The starting design was a 117-residue nanobody seated against the helices and adjoining loops of a response regulatory domain-containing protein from the Cyanobacteriota/Melainabacteria group.

Target sequence: MAKKILIIEDYPATSKMIADILELEGFEAVIEPDGITGLKKAAEEKPDLILLDIMLPGMDGLEVCTALKTDPRTKTIPIIILSVKASNEEIKAGLDCGAEDYITKPFEPLQLIEAVKKYLI

Starting nanobody: QVQLQESGGGLVQAGGSLRLSCAASGSIFRFDFMGWYRQAPGKQRELVAVIWIGGALYADSVKGRFTISRDNAKNTVYLQMDSLRPEDTAVYYCNAERIGPPRGNYWGQGTQVTVSS

Predicted complex (target, then binder):
Amino acid sequence: MAKKILIIEDYPATSKMIADILELEGFEAVIEPDGITGLKKAAEEKPDLILLDIMLPGMDGLEVCTALKTDPRTKTIPIIILSVKASNEEIKAGLDCGAEDYITKPFEPLQLIEAVKKYLI
Amino acid sequence: QVQLQESGGGLVQAGGSLRLSCAASGSIFRFDFMGWYRQAPGKQRELVAVIWIGGALYADSVKGRFTISRDNAKNTVYLQMDSLRPEDTAVYYCNAERIGPPRGNYWGQGTQVTVSS
């Protein structure tokens, strides 16, 4: 069975590009454009990995990350943060919320694929 | 026949407080998510707060002023609203969702909150 990856990203062009990259590598991609629907979809679909853009409109994406890691239904799902925020402090905050990895935008397709495969073997 | 009944809305001066309640009836199951949304005149409905087993999340606009809580025994969700501002004026809707069988997403009819300056 194909591994299922949930993409929480509000910008359609970015989420489509990420989904296309992942599908070419044989993964199933599910896109959710906001943090609350993404949180509910993670509990419902139980994906094998979550890609989370913390730059979410109207709410703190790090809180979404923390919430996913607190819920027994989703806390074991690996989370990779995608963000334009690239300072050492911002990266540390993302990892401290329980994310397994942090990828800064812009990123190369190979960088994304390698990070995803690292947590899905 | 799940029904959600909101209460506790009304008129309040800026800086004041209100507590909203929403009781669910007609259900023998607990909901996975319960929450509050609001809609001001001429605007789209927006999230205020949601609560579930993993915790609570708040819209940035209400963080630090509003507190969501839940009484599972009564199948009821609450919204404590402190330090109210005129911009909080809206109809507040209760929402409850179950993601397991039976799947369902339910809404109350809304309660008006008006904050005068």
């Amino acid at each position: 069975m194909a591994k299922k990856i949930l993409i929480i990203e509000d910008y359609p062009a970015t989420s489509k590009m990420i989904a296309d990259i992942l599908e070419l590598e044989g993964f199933e991609a599910v896109i959710e454009p906001d943090g609350i629907t993404g949180l509910k979809k993670a509990a419902e679909e139980k994906p094998d990995l979550i890609l989370l853009d913390i730059m979410l409109p109207g709410m703190d994406g790090l809180e979404v990350c923390t919430a996913l890691k607190t819920d027994p239904r989703t806390k074991t799902i690996p989370i990779i943060i995608l963000s334009v925020k690239a300072s050492n402090e911002e990266i540390k905050a993302g990892l401290d919320c329980g994310a397994e990895d942090y990828i800064t935008k812009p990123f190369e397709p190979l960088q994304l694929i390698e990070a995803v495969k690292k947590y899905l073997i | 026949q799940v029904q959600l009944q909101e209460s506790g809305g009304g008129l309040v001066q800026a800086g004041g407080s209100l507590r909203l309640s929403c009781a669910a009836s007609g259900s023998i199951f607990r909901f996975d998510f319960m929450g509050w949304y609001r809609q001001a005149p001429g605007k789209q409905r927006e999230l205020v707060a949601v609560i579930w087993i993993g915790g609570a999340l708040y819209a940035d606009s209400v963080k630090g002023r509003f507190t969501i809580s839940r009484d599972n025994a009564k199948n009821t969700v609450y919204l404590q609203m402190d330090s109210l501002r005129p911009e909080d004026t809206a109809v507040y809707y209760c929402n409850a969702e179950r993601i397991g069988p039976p799947r369902g997403n339910y809404w109350g009819q809304g309660t008006q909150v008006t904050v005068s300056s």

All structures and outcomes here were computed, and none was measured experimentally. Residues are numbered sequentially along each chain, without an antibody numbering scheme.

The binder's F33, L47, W52 and L57 covered a hydrophobic patch formed by the target's I36, L39 and A67. Around it, binder D32, K63, E97 and R103 made salt bridges with target R73, E63, K40 and E44, respectively. Binder I53 rested on target P72, I99 lay against target A43 and E44, and framework residue D60 hydrogen-bonded to the target's backbone at G58 and M59. This was the first working design, the base for each round's edits until a variant bettered it.

## Round 1: F33D

With F33D in CDR1, the binder's engagement with the target was predicted to be impaired. The phenylalanine had lain against target L39 and K40, and the variant could not be placed reliably. Aspartate might have paired with the lysine, but losing the ring and putting a charge beside a leucine probably cost more. F33 stayed.

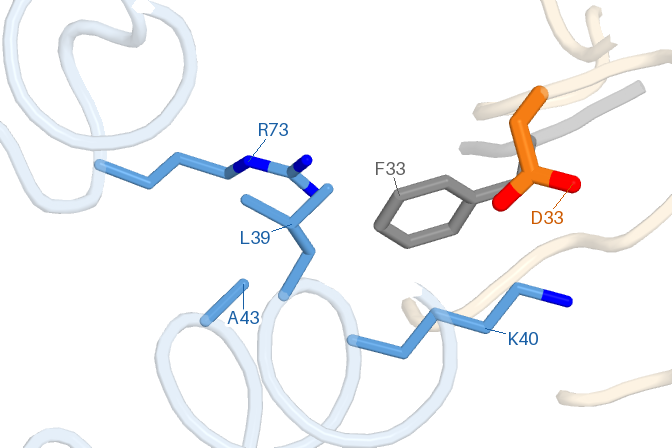
F33D beside target L39, K40, A43 and R73, with the old side chain gray, the new one orange and target residues blue. These views use one predicted model apiece and draw its polar contacts as dashes; some don't hold up in repeat predictions, and the text doesn't count them.

## Round 2: L57A+N95S

The L57A+N95S variant, set against the working design, was a weaker predicted binder and was dropped. In CDR2, L57 had contacted target I36, L39 and E63, whereas N95 in CDR3 only grazed target K40. No dependable pose emerged. Lost leucine packing seemed the likelier cause, although the edits were not separated.

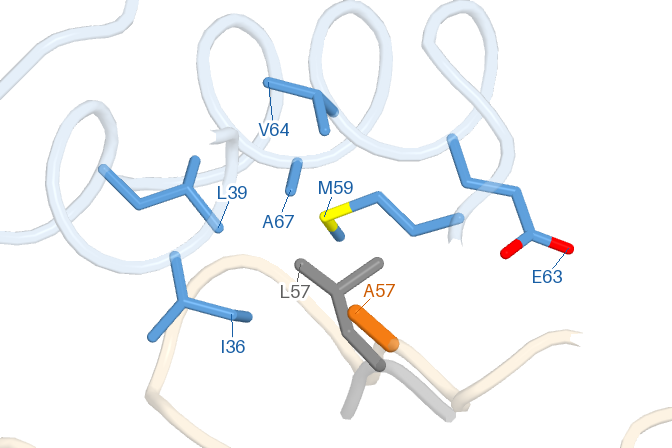
L57A among target I36, L39, E63 and A67.

## Round 3: L57N

For L57N alone, modelled binding deteriorated, and the leucine was kept. Its contacts with target I36, L39 and E63 gave way to an uncertain placement. Asparagine is close to leucine in size but polar, which suggested that this patch poorly repaid an amide for shedding its water.

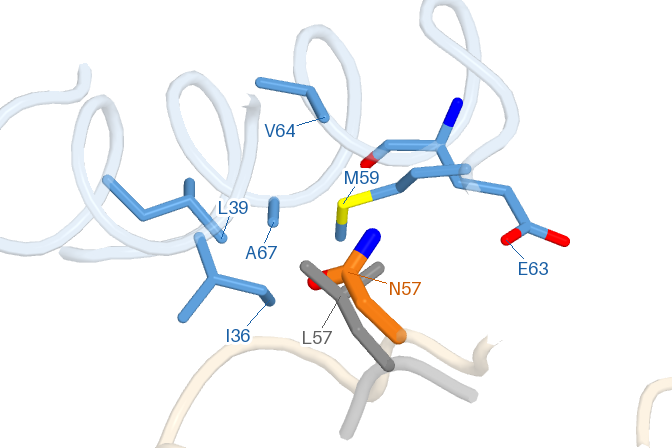
L57N among target I36, L39, E63 and A67.

## Round 4: W52L

The binder carrying W52L in CDR2 roughly matched the working design in predicted binding and was not adopted. Tryptophan had covered target L39 and A67 and hydrogen-bonded to D71, while leucine only brushed L39 and D71. That so much contact could go at little cost suggested the tryptophan brought little net benefit.

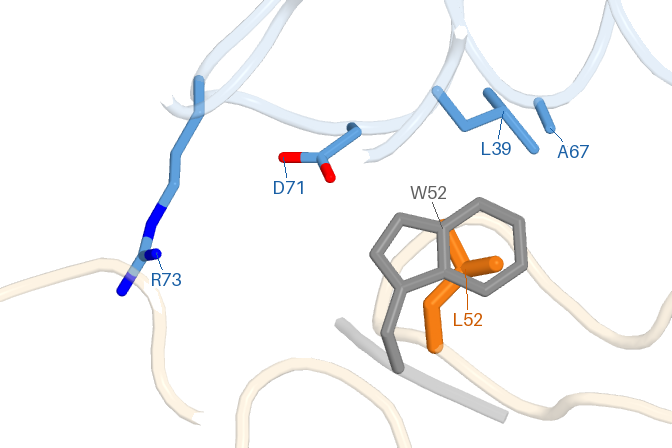
W52L near target L39, A67, D71 and R73.

## Round 5: I53K

Once the binder took on I53K, its computed engagement weakened, so I53 remained. This CDR2 residue had leaned on target P72, and the lysine variant found no convincing pose. Repulsion from the neighbouring target R73 was a plausible reason.

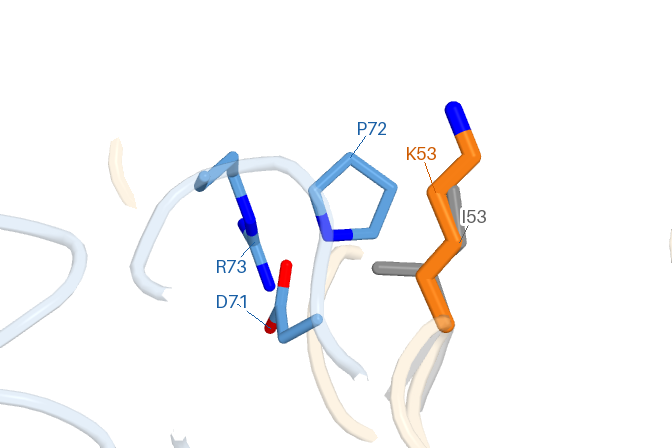
I53K beside target D71, P72 and R73.

## Round 6: N95R

Compared with the working design, the N95R variant was expected to bind less well and was set aside. Asparagine had only skimmed target K40, and the arginine's contacts could not be established. A long, positive side chain may have crowded or repelled that lysine.

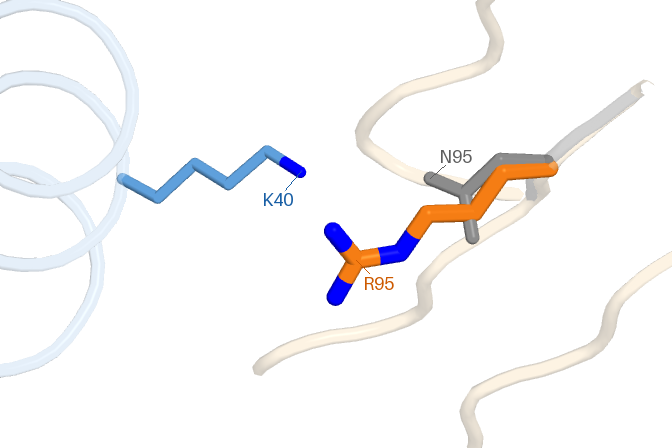
N95R near target K40, with the variant laid onto the earlier design's pose.

## Round 7: I53V+I99P

With I53V+I99P, predicted binding held about steady, and neither edit was carried forward. Valine preserved the contact with target P72. In CDR3, proline gave up isoleucine's hold on target A43 and E44 and found no lasting partner, while binder E97 gained packing against target K40. Either I99 contributed little, or the other changes offset its loss.

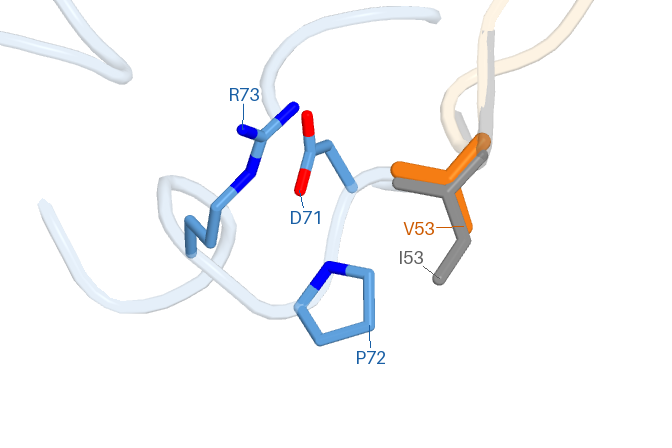
I53V beside target D71, P72 and R73.

## Round 8: D32N+L57I

Carrying D32N+L57I, the binder underperformed the working design in modelled binding and was discarded. Its pose was unresolved. In CDR1, asparagine removed the charge that had paired with target R73, while isoleucine moved the branch point of the side chain facing target I36, L39 and E63. Either could have been responsible.

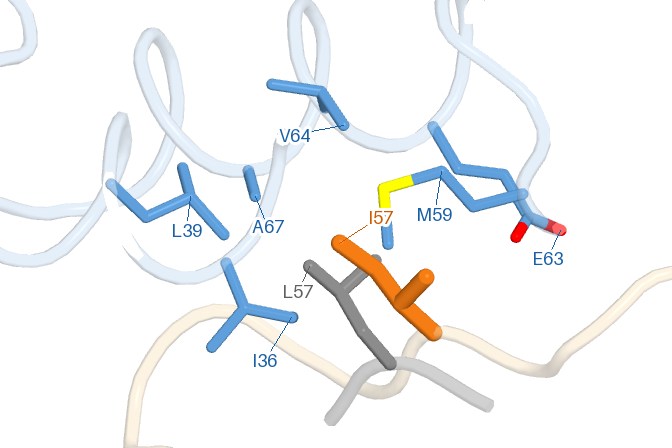
L57I among target I36, L39, E63 and A67.

## Round 9: W52F

When the binder took on W52F, its predicted engagement was greatly enhanced, and this became the working design. Phenylalanine kept the packing on target L39 and A67 but lost the hydrogen bond to D71. Nearby, binder D32 gained packing against target R73, and binder I53 against target D71.

The smaller ring may have let its neighbours settle closer while still covering the patch that leucine had scarcely reached. Fit apparently mattered more here than the hydrogen bond.

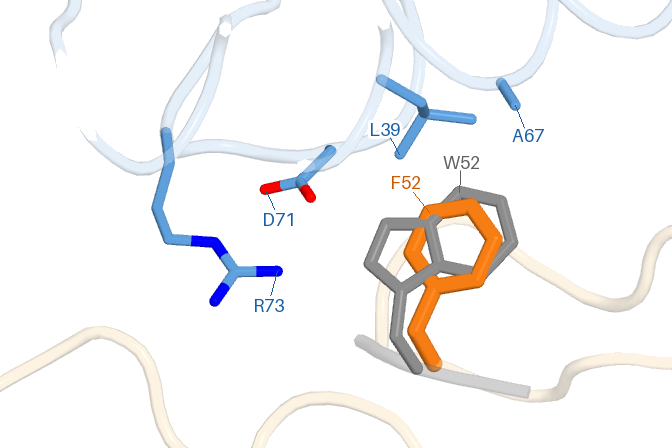
W52F near target L39, A67, D71 and R73.

## Round 10: I53M+G54P

The I53M+G54P variant, set against the new working design, was a far weaker predicted binder and was not kept. Isoleucine had sat against target D71 and P72, whereas methionine only grazed these and R73. Proline pressed on target T70 and D71, which glycine had hardly touched. The loss could have reflected looser packing at position 53 or proline's restriction of the CDR2 backbone.

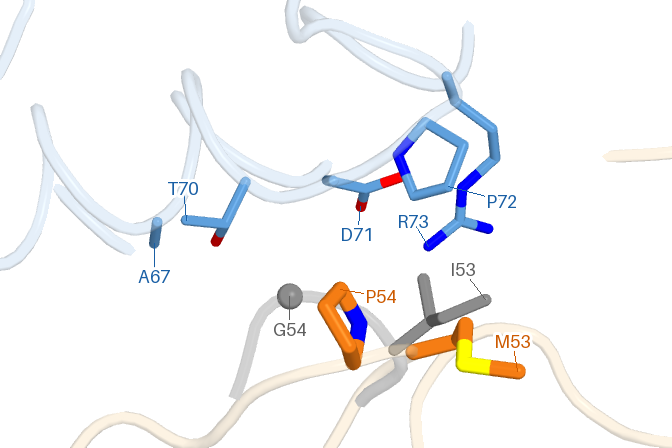
I53M+G54P alongside target T70, D71, P72 and R73.

## Round 11: D32Y+I53A

For D32Y+I53A, computed binding deteriorated sharply, and the working design stood. No trustworthy placement was found. Tyrosine could not reproduce the salt bridge to target R73, and alanine removed most of the side chain that had met target D71 and P72. Together they probably loosened the grip on that loop.

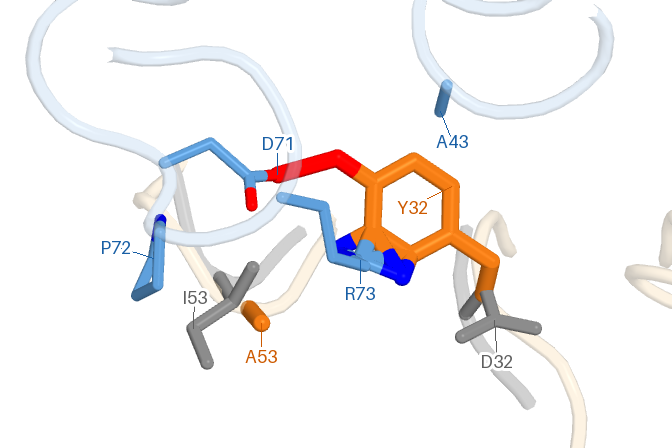
D32Y+I53A near target A43, D71, P72 and R73.

## Round 12: L57P+Y58P

The binder bearing L57P+Y58P fell far short of the working design in predicted binding and was dropped. L57 had by now been resting on target I36, E63 and A67, with Y58 just reaching target M59. The variant had no clear pose. Consecutive prolines, which lack backbone amide hydrogens, may have distorted the strand as well as removing the leucine's packing.

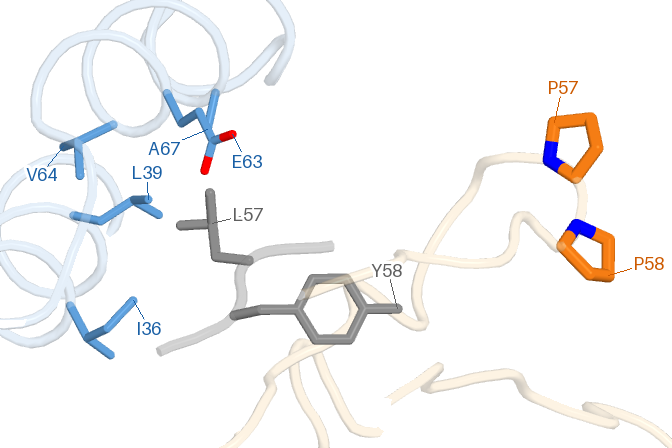
L57P+Y58P near target I36, E63 and A67, with the variant laid onto the earlier design's pose.

## Round 13: V50W+G54K

With V50W+G54K in CDR2, engagement was expected to be severely impaired, and neither edit was retained. V50 had lightly touched target I36, and G54 had skirted target A67, T70 and D71. The variant could not be positioned with confidence. Light contact need not mean spare room, and either large replacement may have obstructed the fit.

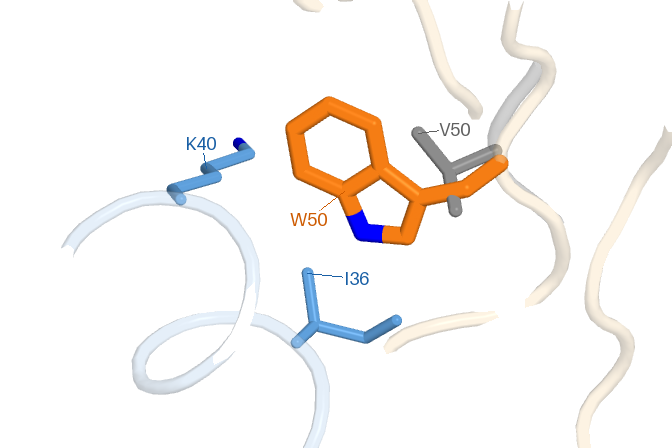
V50W near target I36 and K40, with the variant laid onto the earlier design's pose.

## Round 14: Y58F

The Y58F variant was a roughly equivalent predicted binder to the working design, so tyrosine stayed. Both rings made only glancing contact with target M59, suggesting that the hydroxyl did little for the interface.

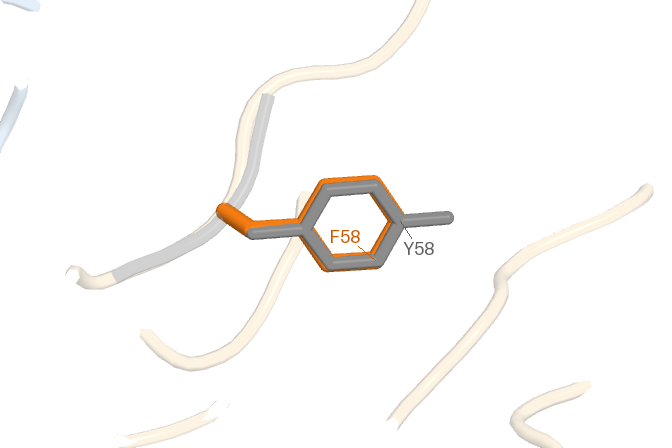
Y58F, with no target residue close enough to be drawn.

## Round 15: I53D+A56T

With I53D+A56T, modelled binding improved, and both CDR2 edits joined W52F in the working design. Aspartate gave up isoleucine's packing on target D71 and P72 and sat close to the like charge of D71. Position 56 had no steady target contact before or after. These contacts did not explain the gain, and neither edit could be credited alone.

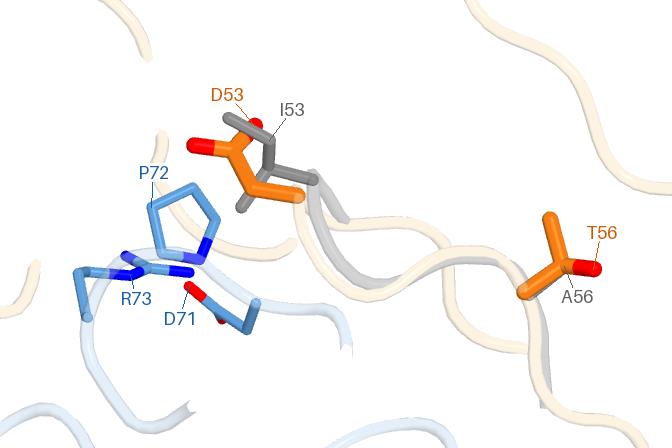
I53D+A56T with target D71, P72 and R73.

## Round 16: E97Q+I99M

Carrying E97Q+I99M in CDR3, the binder greatly underperformed the working design in computed binding and was set aside. E97 had formed a salt bridge with target K40, and I99 had by then lain against target A43 and R73. The variant adopted a different pose, with Q97 hydrogen-bonding to the backbone of target A13 and T14, and M99 resting on target P106 and F107. Losing the charge pair may have helped dislodge the original arrangement, though that edit was not tested alone.

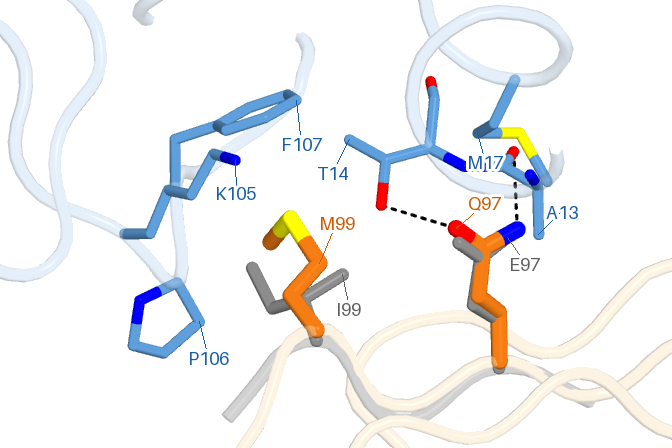
E97Q+I99M near target A13, T14, P106 and F107, with the old binder laid onto the new pose.

## Round 17: E97D+I99L

After the binder took on E97D+I99L, its predicted engagement was enhanced, and both edits entered the working design. Aspartate kept the salt bridge and packing with target K40. Leucine only brushed target K40, A43, E44 and R73, where isoleucine had packed against A43 and R73. Elsewhere, binder F33 regained target L39, and binder L57 exchanged target A67 for M59. The pair may have allowed a small reseating with the charge pair intact.

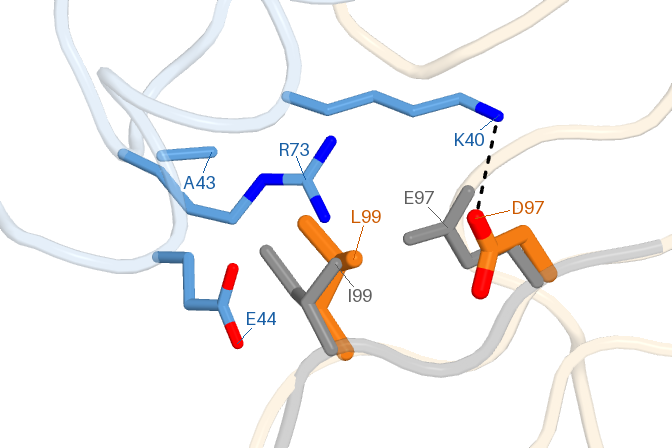
E97D+I99L near target K40, A43, E44 and R73.

## Round 18: D32E+F33Y

The D32E+F33Y variant, set against the working design, was a weaker predicted binder and was not adopted. Glutamate kept the salt bridge to target R73 but lost the packing against it, and tyrosine held target K40 but lost L39. Binder L57 also shifted from target M59 back to A67. Even these conservative CDR1 edits, taken together, seemed to disturb a close fit.

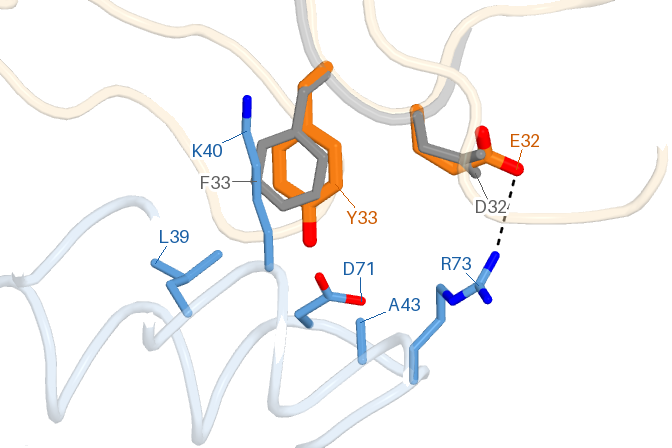
D32E+F33Y near target L39, K40 and R73.

## The resulting design

The best design overall carried W52F+I53D+A56T+E97D+I99L. It was predicted to bind far better than the start, and its interface was modelled with confidence.

Final nanobody: QVQLQESGGGLVQAGGSLRLSCAASGSIFRFDFMGWYRQAPGKQRELVAVIFDGGTLYADSVKGRFTISRDNAKNTVYLQMDSLRPEDTAVYYCNADRLGPPRGNYWGQGTQVTVSS

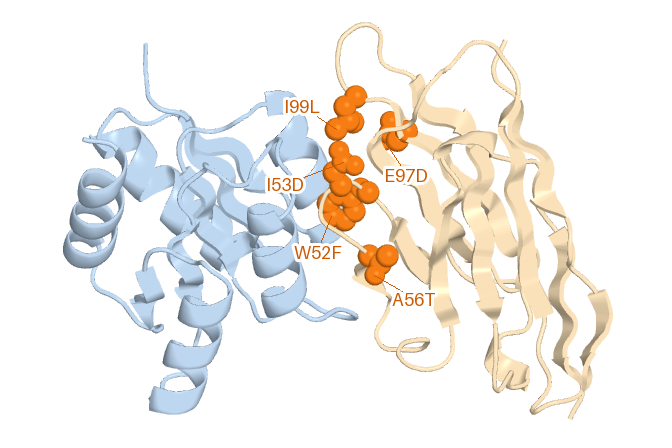
The whole final complex, with the target pale blue, the binder pale orange and side chains that differ from the start as orange spheres.

## What the target wanted

The predictions favored a hydrophobic centre, with binder F33 on target L39 and K40, F52 on target L39, A67 and D71, L47 on target I36, and L57 on target M59 and E63. Phenylalanine at 52 was the only improvement traced to a single edit, surpassing both tryptophan and leucine.

Around that centre, they favored complementary charges, with short acidic side chains at binder 32 and 97 facing target R73 and K40. The binder's K63 and R103 salt bridges and D60 backbone hydrogen bonds persisted, though those residues were never edited. Binder D53 with T56, and D97 with L99, were supported only as pairs.

The predictions argued against aspartate at binder 33, asparagine at 57, and positive charge at 53 or 95. On the less direct evidence of combined edits, they also disfavored removing the charge at 32 or 97, replacing L57 with other nonpolar residues, adding bulk at 50 and 54, and putting prolines into CDR2.